# Mutating a nanobody against an anti-sigma factor antagonist

Our target is an anti-sigma factor antagonist from Eubacteriales.

Target sequence: MLDINMKENGKELTVELKGELNVGTSPELEQALKGKLEEVDKLIFDLSGLEYISSAGLRVLLFSHQTVSKNGTMIIRNLTDEVKDIFEVTGFSDAMNIE

Starting nanobody, numbered sequentially: EVQLVESGGGLVQPGGSLRLSCAASDYLFSTNIIGWYRQAPGKGREFVAAILDEDLTAYADSVKGRFTISRDNSKNTVYLQMNSLRAEDTAVYYCAAIRTGNGFYIYWGQGTQVTVSS

Folding the sequences together gives this model.
Amino acid sequence: MLDINMKENGKELTVELKGELNVGTSPELEQALKGKLEEVDKLIFDLSGLEYISSAGLRVLLFSHQTVSKNGTMIIRNLTDEVKDIFEVTGFSDAMNIE
Amino acid sequence: EVQLVESGGGLVQPGGSLRLSCAASDYLFSTNIIGWYRQAPGKGREFVAAILDEDLTAYADSVKGRFTISRDNSKNTVYLQMNSLRAEDTAVYYCAAIRTGNGFYIYWGQGTQVTVSS
């Protein structure tokens, strides 16, 4: 299960995720982001409620990073211990802006 | 059988280029994240680049603009084109496949030596 809460403030988009971002739930996030990433200067993923991420979920985050980085900045905040370990093992902590 | 085989390493002068290849079994190649990591003597293994599909790539800051990761799905192979090589790029380069399911698994190749020396 994945709960997605999106907050828009001008050209800043904050996406709060709760639950798991996996092969079954990643399409929900992709659909929610459709058409929004090219219009923002700053994208914030608040992952404080995210308990798991799979390779499918990492694909969505990396796609978002590449899209936003053309004209702005993506920030990931509040990694849980489990997701933080996955980012460190994969090297994505070195590829992304994590606060 | 689950297999990752690196090739293309060697000795090169500073400013030179090498292309590394990573041949992967069908199991590891399909939906997995495939990447390159390196380990210099006396240091830990560090991330270099990863590819999720042809246009979805990530790079460590130290190699951006100099290294390019790509994949050839017809050969189940991932490449790392390394340009403008520097002495600090000297390391054993490992291909890795990252698979998720009921856990988070990394499958490592055996490594290929890259030495950048004048």

Every structure and binding effect here is a prediction, and nothing has been measured.

## A to L at position 58

We begin with A to L at position 58, in the binder's CDR2, where alanine rests against target L62. The score is essentially unchanged, so the starting design remains our reference. Leucine also reaches target F92 and A95, but binder Y37 lets go of target T90, perhaps cancelling the gain.

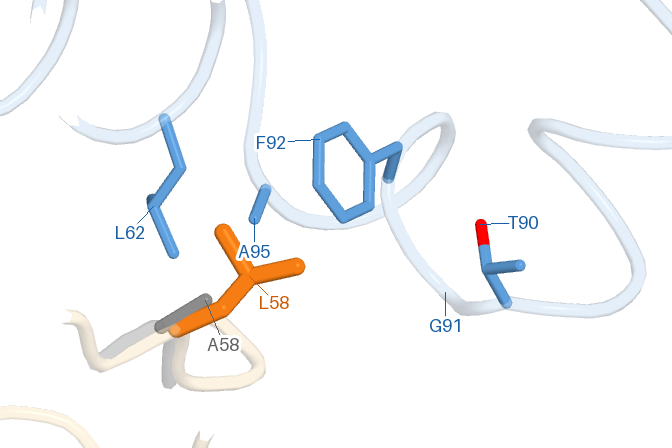
A to L at position 58, with the old side chain gray, the new one orange, and target residues including L62, F92 and A95 blue. These views use one predicted model apiece and draw its polar contacts as dashes; a bond that most other predictions lack is treated as absent in the text.

## L to A at position 52, F to L at position 104

Binder L52, in CDR2, touches target R59 and L62, while binder F104, in CDR3, touches target L58, I86 and T90. Shrinking them to alanine and leucine comes out about even, and the reference stays. They keep only target R59 and I86, respectively, suggesting that some bulk is dispensable.

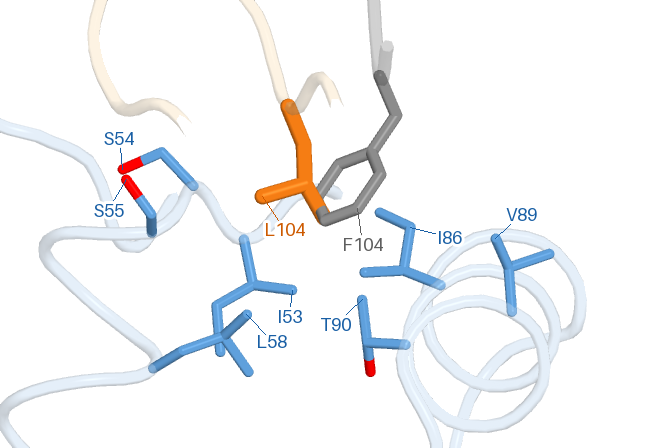
F to L at position 104, near target L58, I86 and T90.

## I to T at position 98, I to L at position 106

These CDR3 isoleucines lie against target T90 and V89, respectively. The calculation strongly disfavors the variant, and we drop it. No reliable binding arrangement emerges; the patch may need their shape or hydrophobicity, but we cannot separate the mutations.

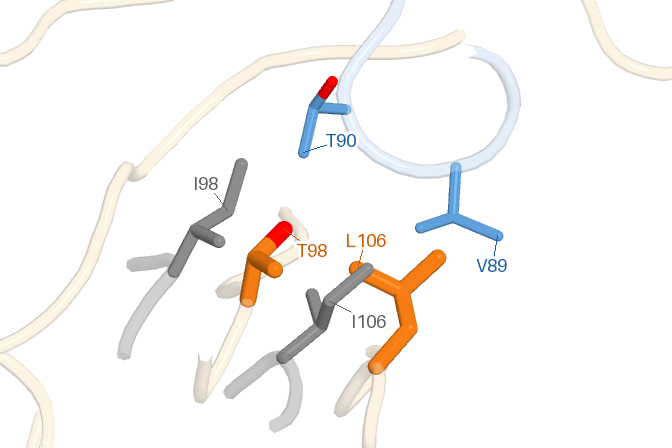
I to T at position 98 and I to L at position 106, with target V89 and T90.

## T to D at position 31, A to L at position 58

Binder T31, in CDR1, only grazes target S55 and R59, and binder A58 meets target L62. This pair is expected to help and becomes the reference. Binder L58 adds target F92, and backbone hydrogen bonds link binder D31 to target S55 and binder S30 to target R59. Since leucine alone is neutral, aspartate appears to make the difference here, possibly by settling CDR1 near the positive arginine.

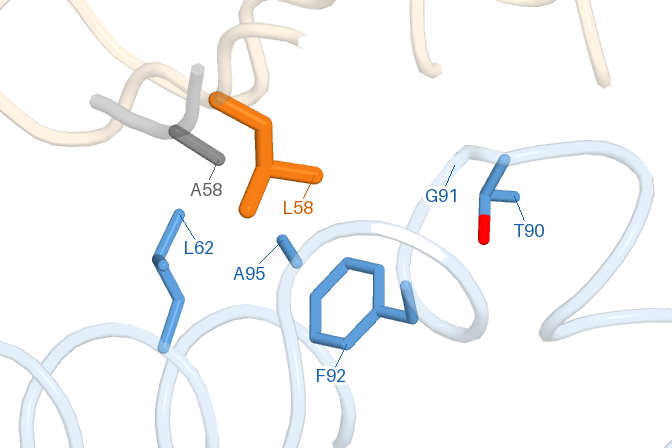
A to L at position 58, beside target L62 and F92.

## I to V at position 33, L to N at position 52

Binder I33, in CDR1, contacts target S55 and T90; binder L52 now meets target L58, R59, L62 and F92. The variant is far inferior by the score. It cannot be placed confidently, so we can only suspect that a shorter side chain and a polar amide cover this largely oily surface poorly.

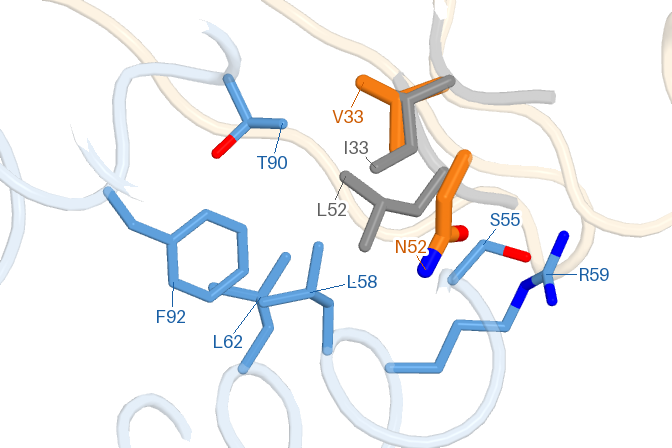
I to V at position 33 and L to N at position 52, overlaid on the earlier pose with target S55, R59, L62 and F92.

## L to F at position 52, L to K at position 56

Now consider that same L52 alongside its CDR2 neighbor L56, which leans on target R59, L62 and F63. These mutations are expected to hurt badly. With no dependable pose, contacts cannot tell us why, although the ring might crowd the site and lysine might repel target R59.

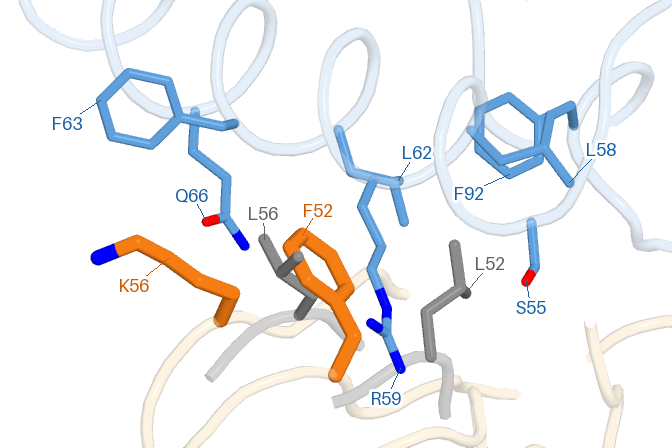
L to F at position 52 and L to K at position 56, with target R59, L62 and F63.

## L to W at position 52, F to G at position 104

Here we enlarge binder L52, beside target R59 and L62, and remove the ring of binder F104 from target I86 and V89. The calculation disfavors this. Tryptophan hydrogen-bonds to the backbone of target S55 but abandons R59 and L62, while glycine merely brushes target Y52. Binder S30 and D31 also lose their hydrogen bonds, and any of these losses could matter.

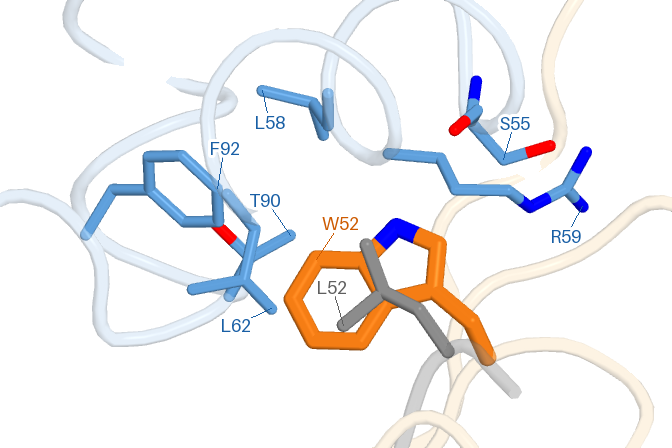
L to W at position 52, among target S55, L58, T90 and F92.

## D to L at position 31, D to N at position 55

Binder D31 makes a backbone hydrogen bond to target S55, and binder D55, in CDR2, hardly reaches target Q66. The variant is inferior by the score. Leucine keeps that bond and asparagine gains a backbone bond to target Q66, but binder S30 loses target R59. Removing two negative charges may weaken attraction to that arginine.

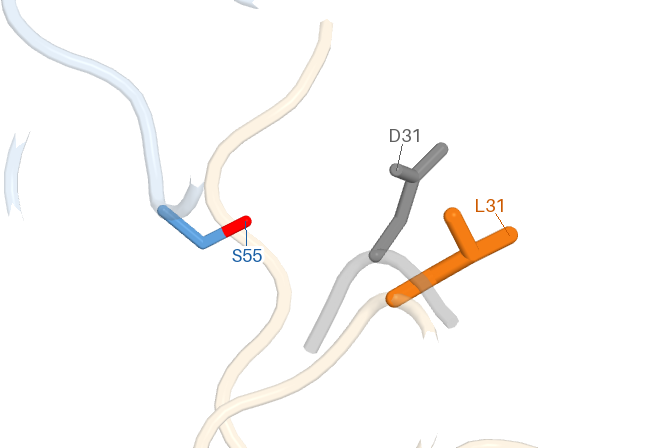
D to L at position 31, next to target S55.

## L to T at position 52, L to F at position 58

Both binder leucines touch target L62 and F92. Replacing them is expected to hurt, so we keep the reference. The binder shifts, and phenylalanine spreads onto target H65, A95 and M96, while threonine scarcely engages. The lost packing at position 52 or the shift itself may outweigh the ring's reach.

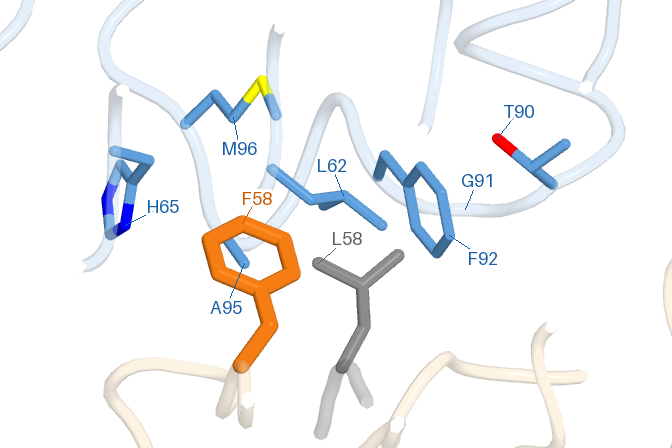
L to F at position 58, with target L62, H65, F92 and M96.

## F to L at position 104

What about this mutation alone, with binder F104 sitting against target I86 and V89? The calculation favors it, and we have a new reference. Leucine retains only target V89, so the contacts do not explain the gain; a smaller hydrophobic group may simply fit more easily.

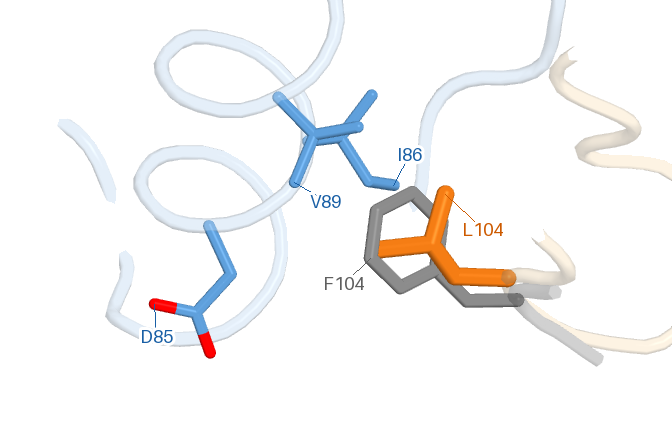
F to L at position 104, near target D85, I86 and V89.

## L to I at position 56, T to D at position 100

Binder L56 covers target R59, L62 and F63, while binder T100, in CDR3, meets target Y52, S54 and S55. This variant is superior by the score, and we carry both mutations forward. In a shifted pose, isoleucine keeps target L62 and F63, and aspartate hydrogen-bonds to target S54 and the backbone of S55 and A56. A carboxylate suits the exposed amides where a helix begins, a plausible explanation, though isoleucine may contribute.

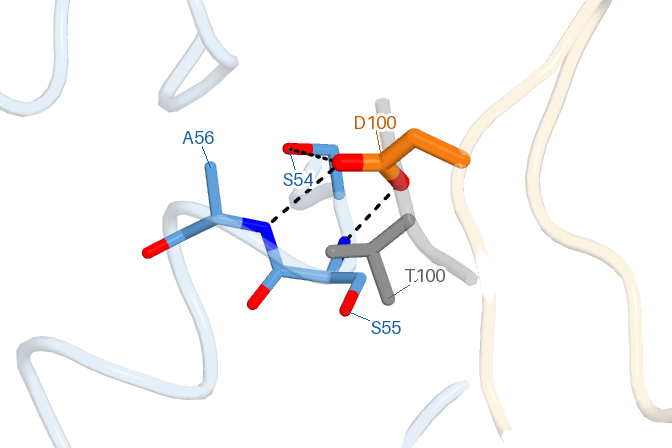
T to D at position 100, by target S54, S55 and A56, with the old binder overlaid on the new pose.

## L to M at position 58, R to P at position 99

Binder L58 now nestles among target L62, H65, F92, A95 and M96; binder R99, in CDR3, skims target S55. The pair is heavily disfavored by the calculation. Proline gains a backbone hydrogen bond to target S55, but methionine loses target H65, and binder F47 and A50 leave target F92. Looser packing or a proline-constrained loop could be responsible.

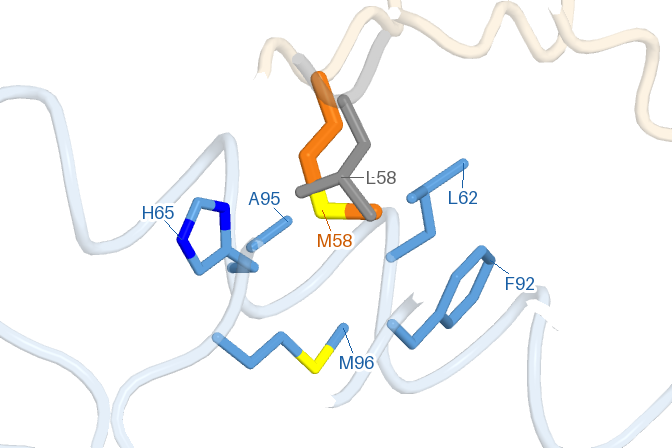
L to M at position 58, among target L62, H65 and F92.

## I to E at position 56

Binder I56 lies against target L62 and F63. Glutamate here is expected to hurt a great deal. The pose moves, and the new side chain makes only glancing contact. Despite nearby target R59, this spot apparently prefers hydrophobic packing to a negative charge.

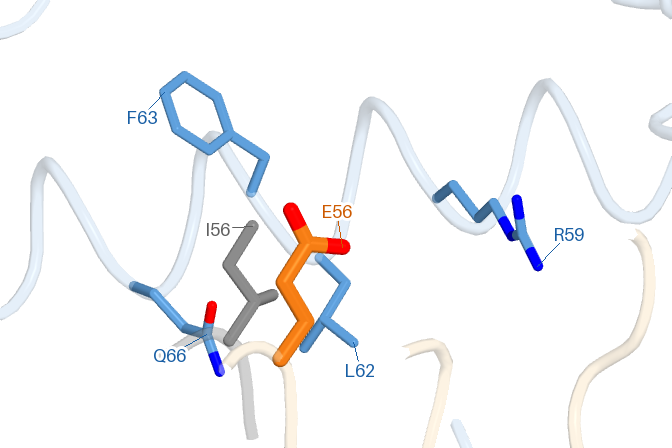
I to E at position 56, facing target R59, L62, F63 and Q66.

## L to A at position 52, G to Y at position 101

Binder L52 touches target R59 and L62, whereas binder G101, in CDR3, has no consistent partner. The calculation favors this variant, making it the reference. Alanine keeps target R59, and tyrosine finds no lasting contact. The contacts offer no clear reason, and neither mutation can take sole credit.

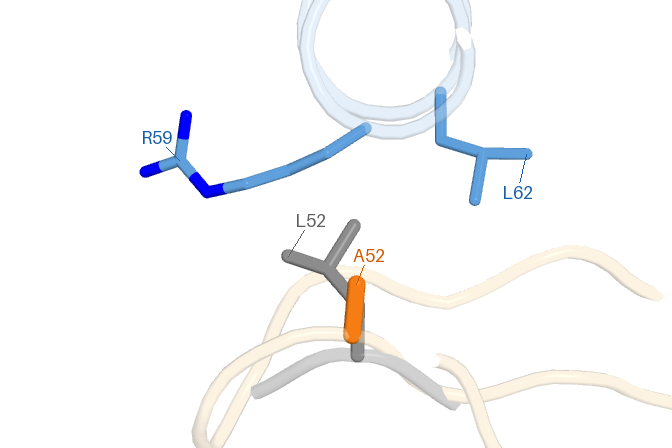
L to A at position 52, beside target R59 and L62.

## I to V at position 106

Binder I106 spans target V89 and T90. Valine scores about the same, so we retain isoleucine. The shorter side chain holds only target V89, suggesting that its reach to T90 matters little.

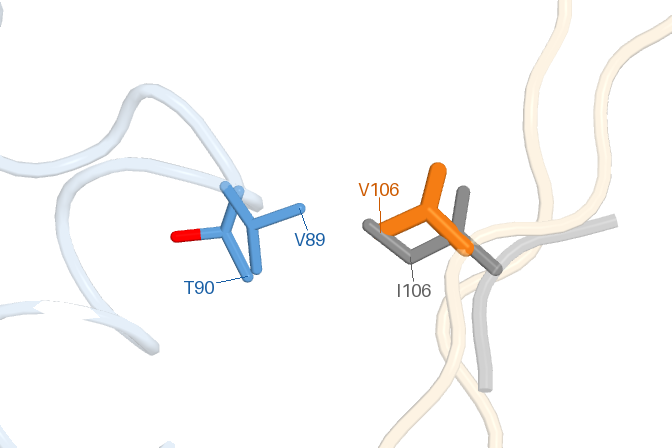
I to V at position 106, with target V89 and T90.

## I to H at position 56, D to T at position 100

Binder I56 contacts target R59, L62 and F63, and binder D100 hydrogen-bonds to target S54 and S55. The variant is far inferior by the score, and the reference stands. Histidine keeps only target F63; threonine keeps a bond to the backbone of target S55 but loses those to the serine side chains. Both losses plausibly contribute.

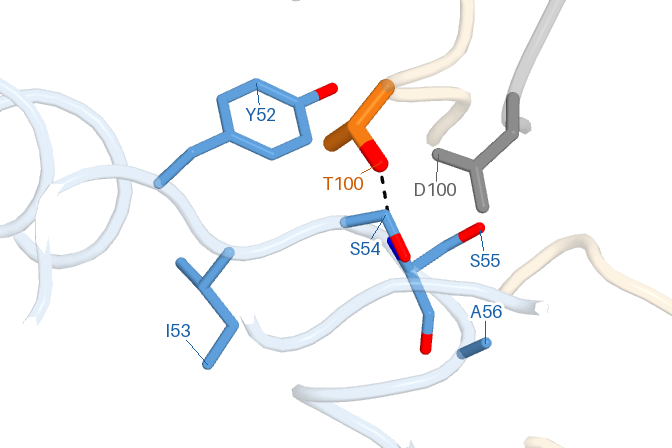
D to T at position 100, near target Y52, S54, S55 and A56.

## What this target wants from a binder

Our best design carries D31, A52, I56, L58, D100, Y101 and L104. It is far superior to the start by the score, with a confidently predicted interface.

Final sequence: EVQLVESGGGLVQPGGSLRLSCAASDYLFSDNIIGWYRQAPGKGREFVAAIADEDITLYADSVKGRFTISRDNSKNTVYLQMNSLRAEDTAVYYCAAIRDYNGLYIYWGQGTQVTVSS

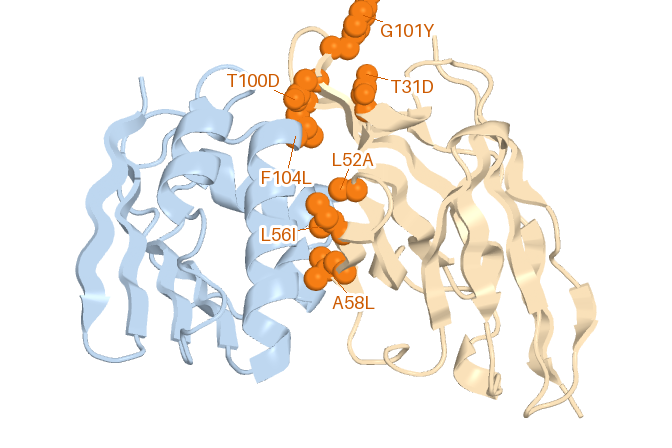
The final complex, with the target pale blue, the binder pale orange and the mutated side chains as orange spheres.

The predictions favor hydrophobic side chains across the target's helices. Binder I56 covers target L62 and F63, binder I33 meets target L58 and L62, and binder L58 and F47 share target F92 and A95. Binder I98 and I106 lie on target T90, and valine is tolerated at 106. At binder position 104, leucine is preferred to phenylalanine.

Around this patch, the favored design has polar partners: binder D100 for target S54 and S55, binder Y37 for the backbone of target T90, binder T57 for target Q66, and binder D53 in a salt bridge with target R59. Aspartate is also favored at binder position 31.

The clearest thing to avoid is glutamate at binder position 56. More tentatively, because the mutations come in pairs, the predictions discourage lysine or histidine there, aromatic or polar residues at 52, and giving up the aspartates at 31 and 100.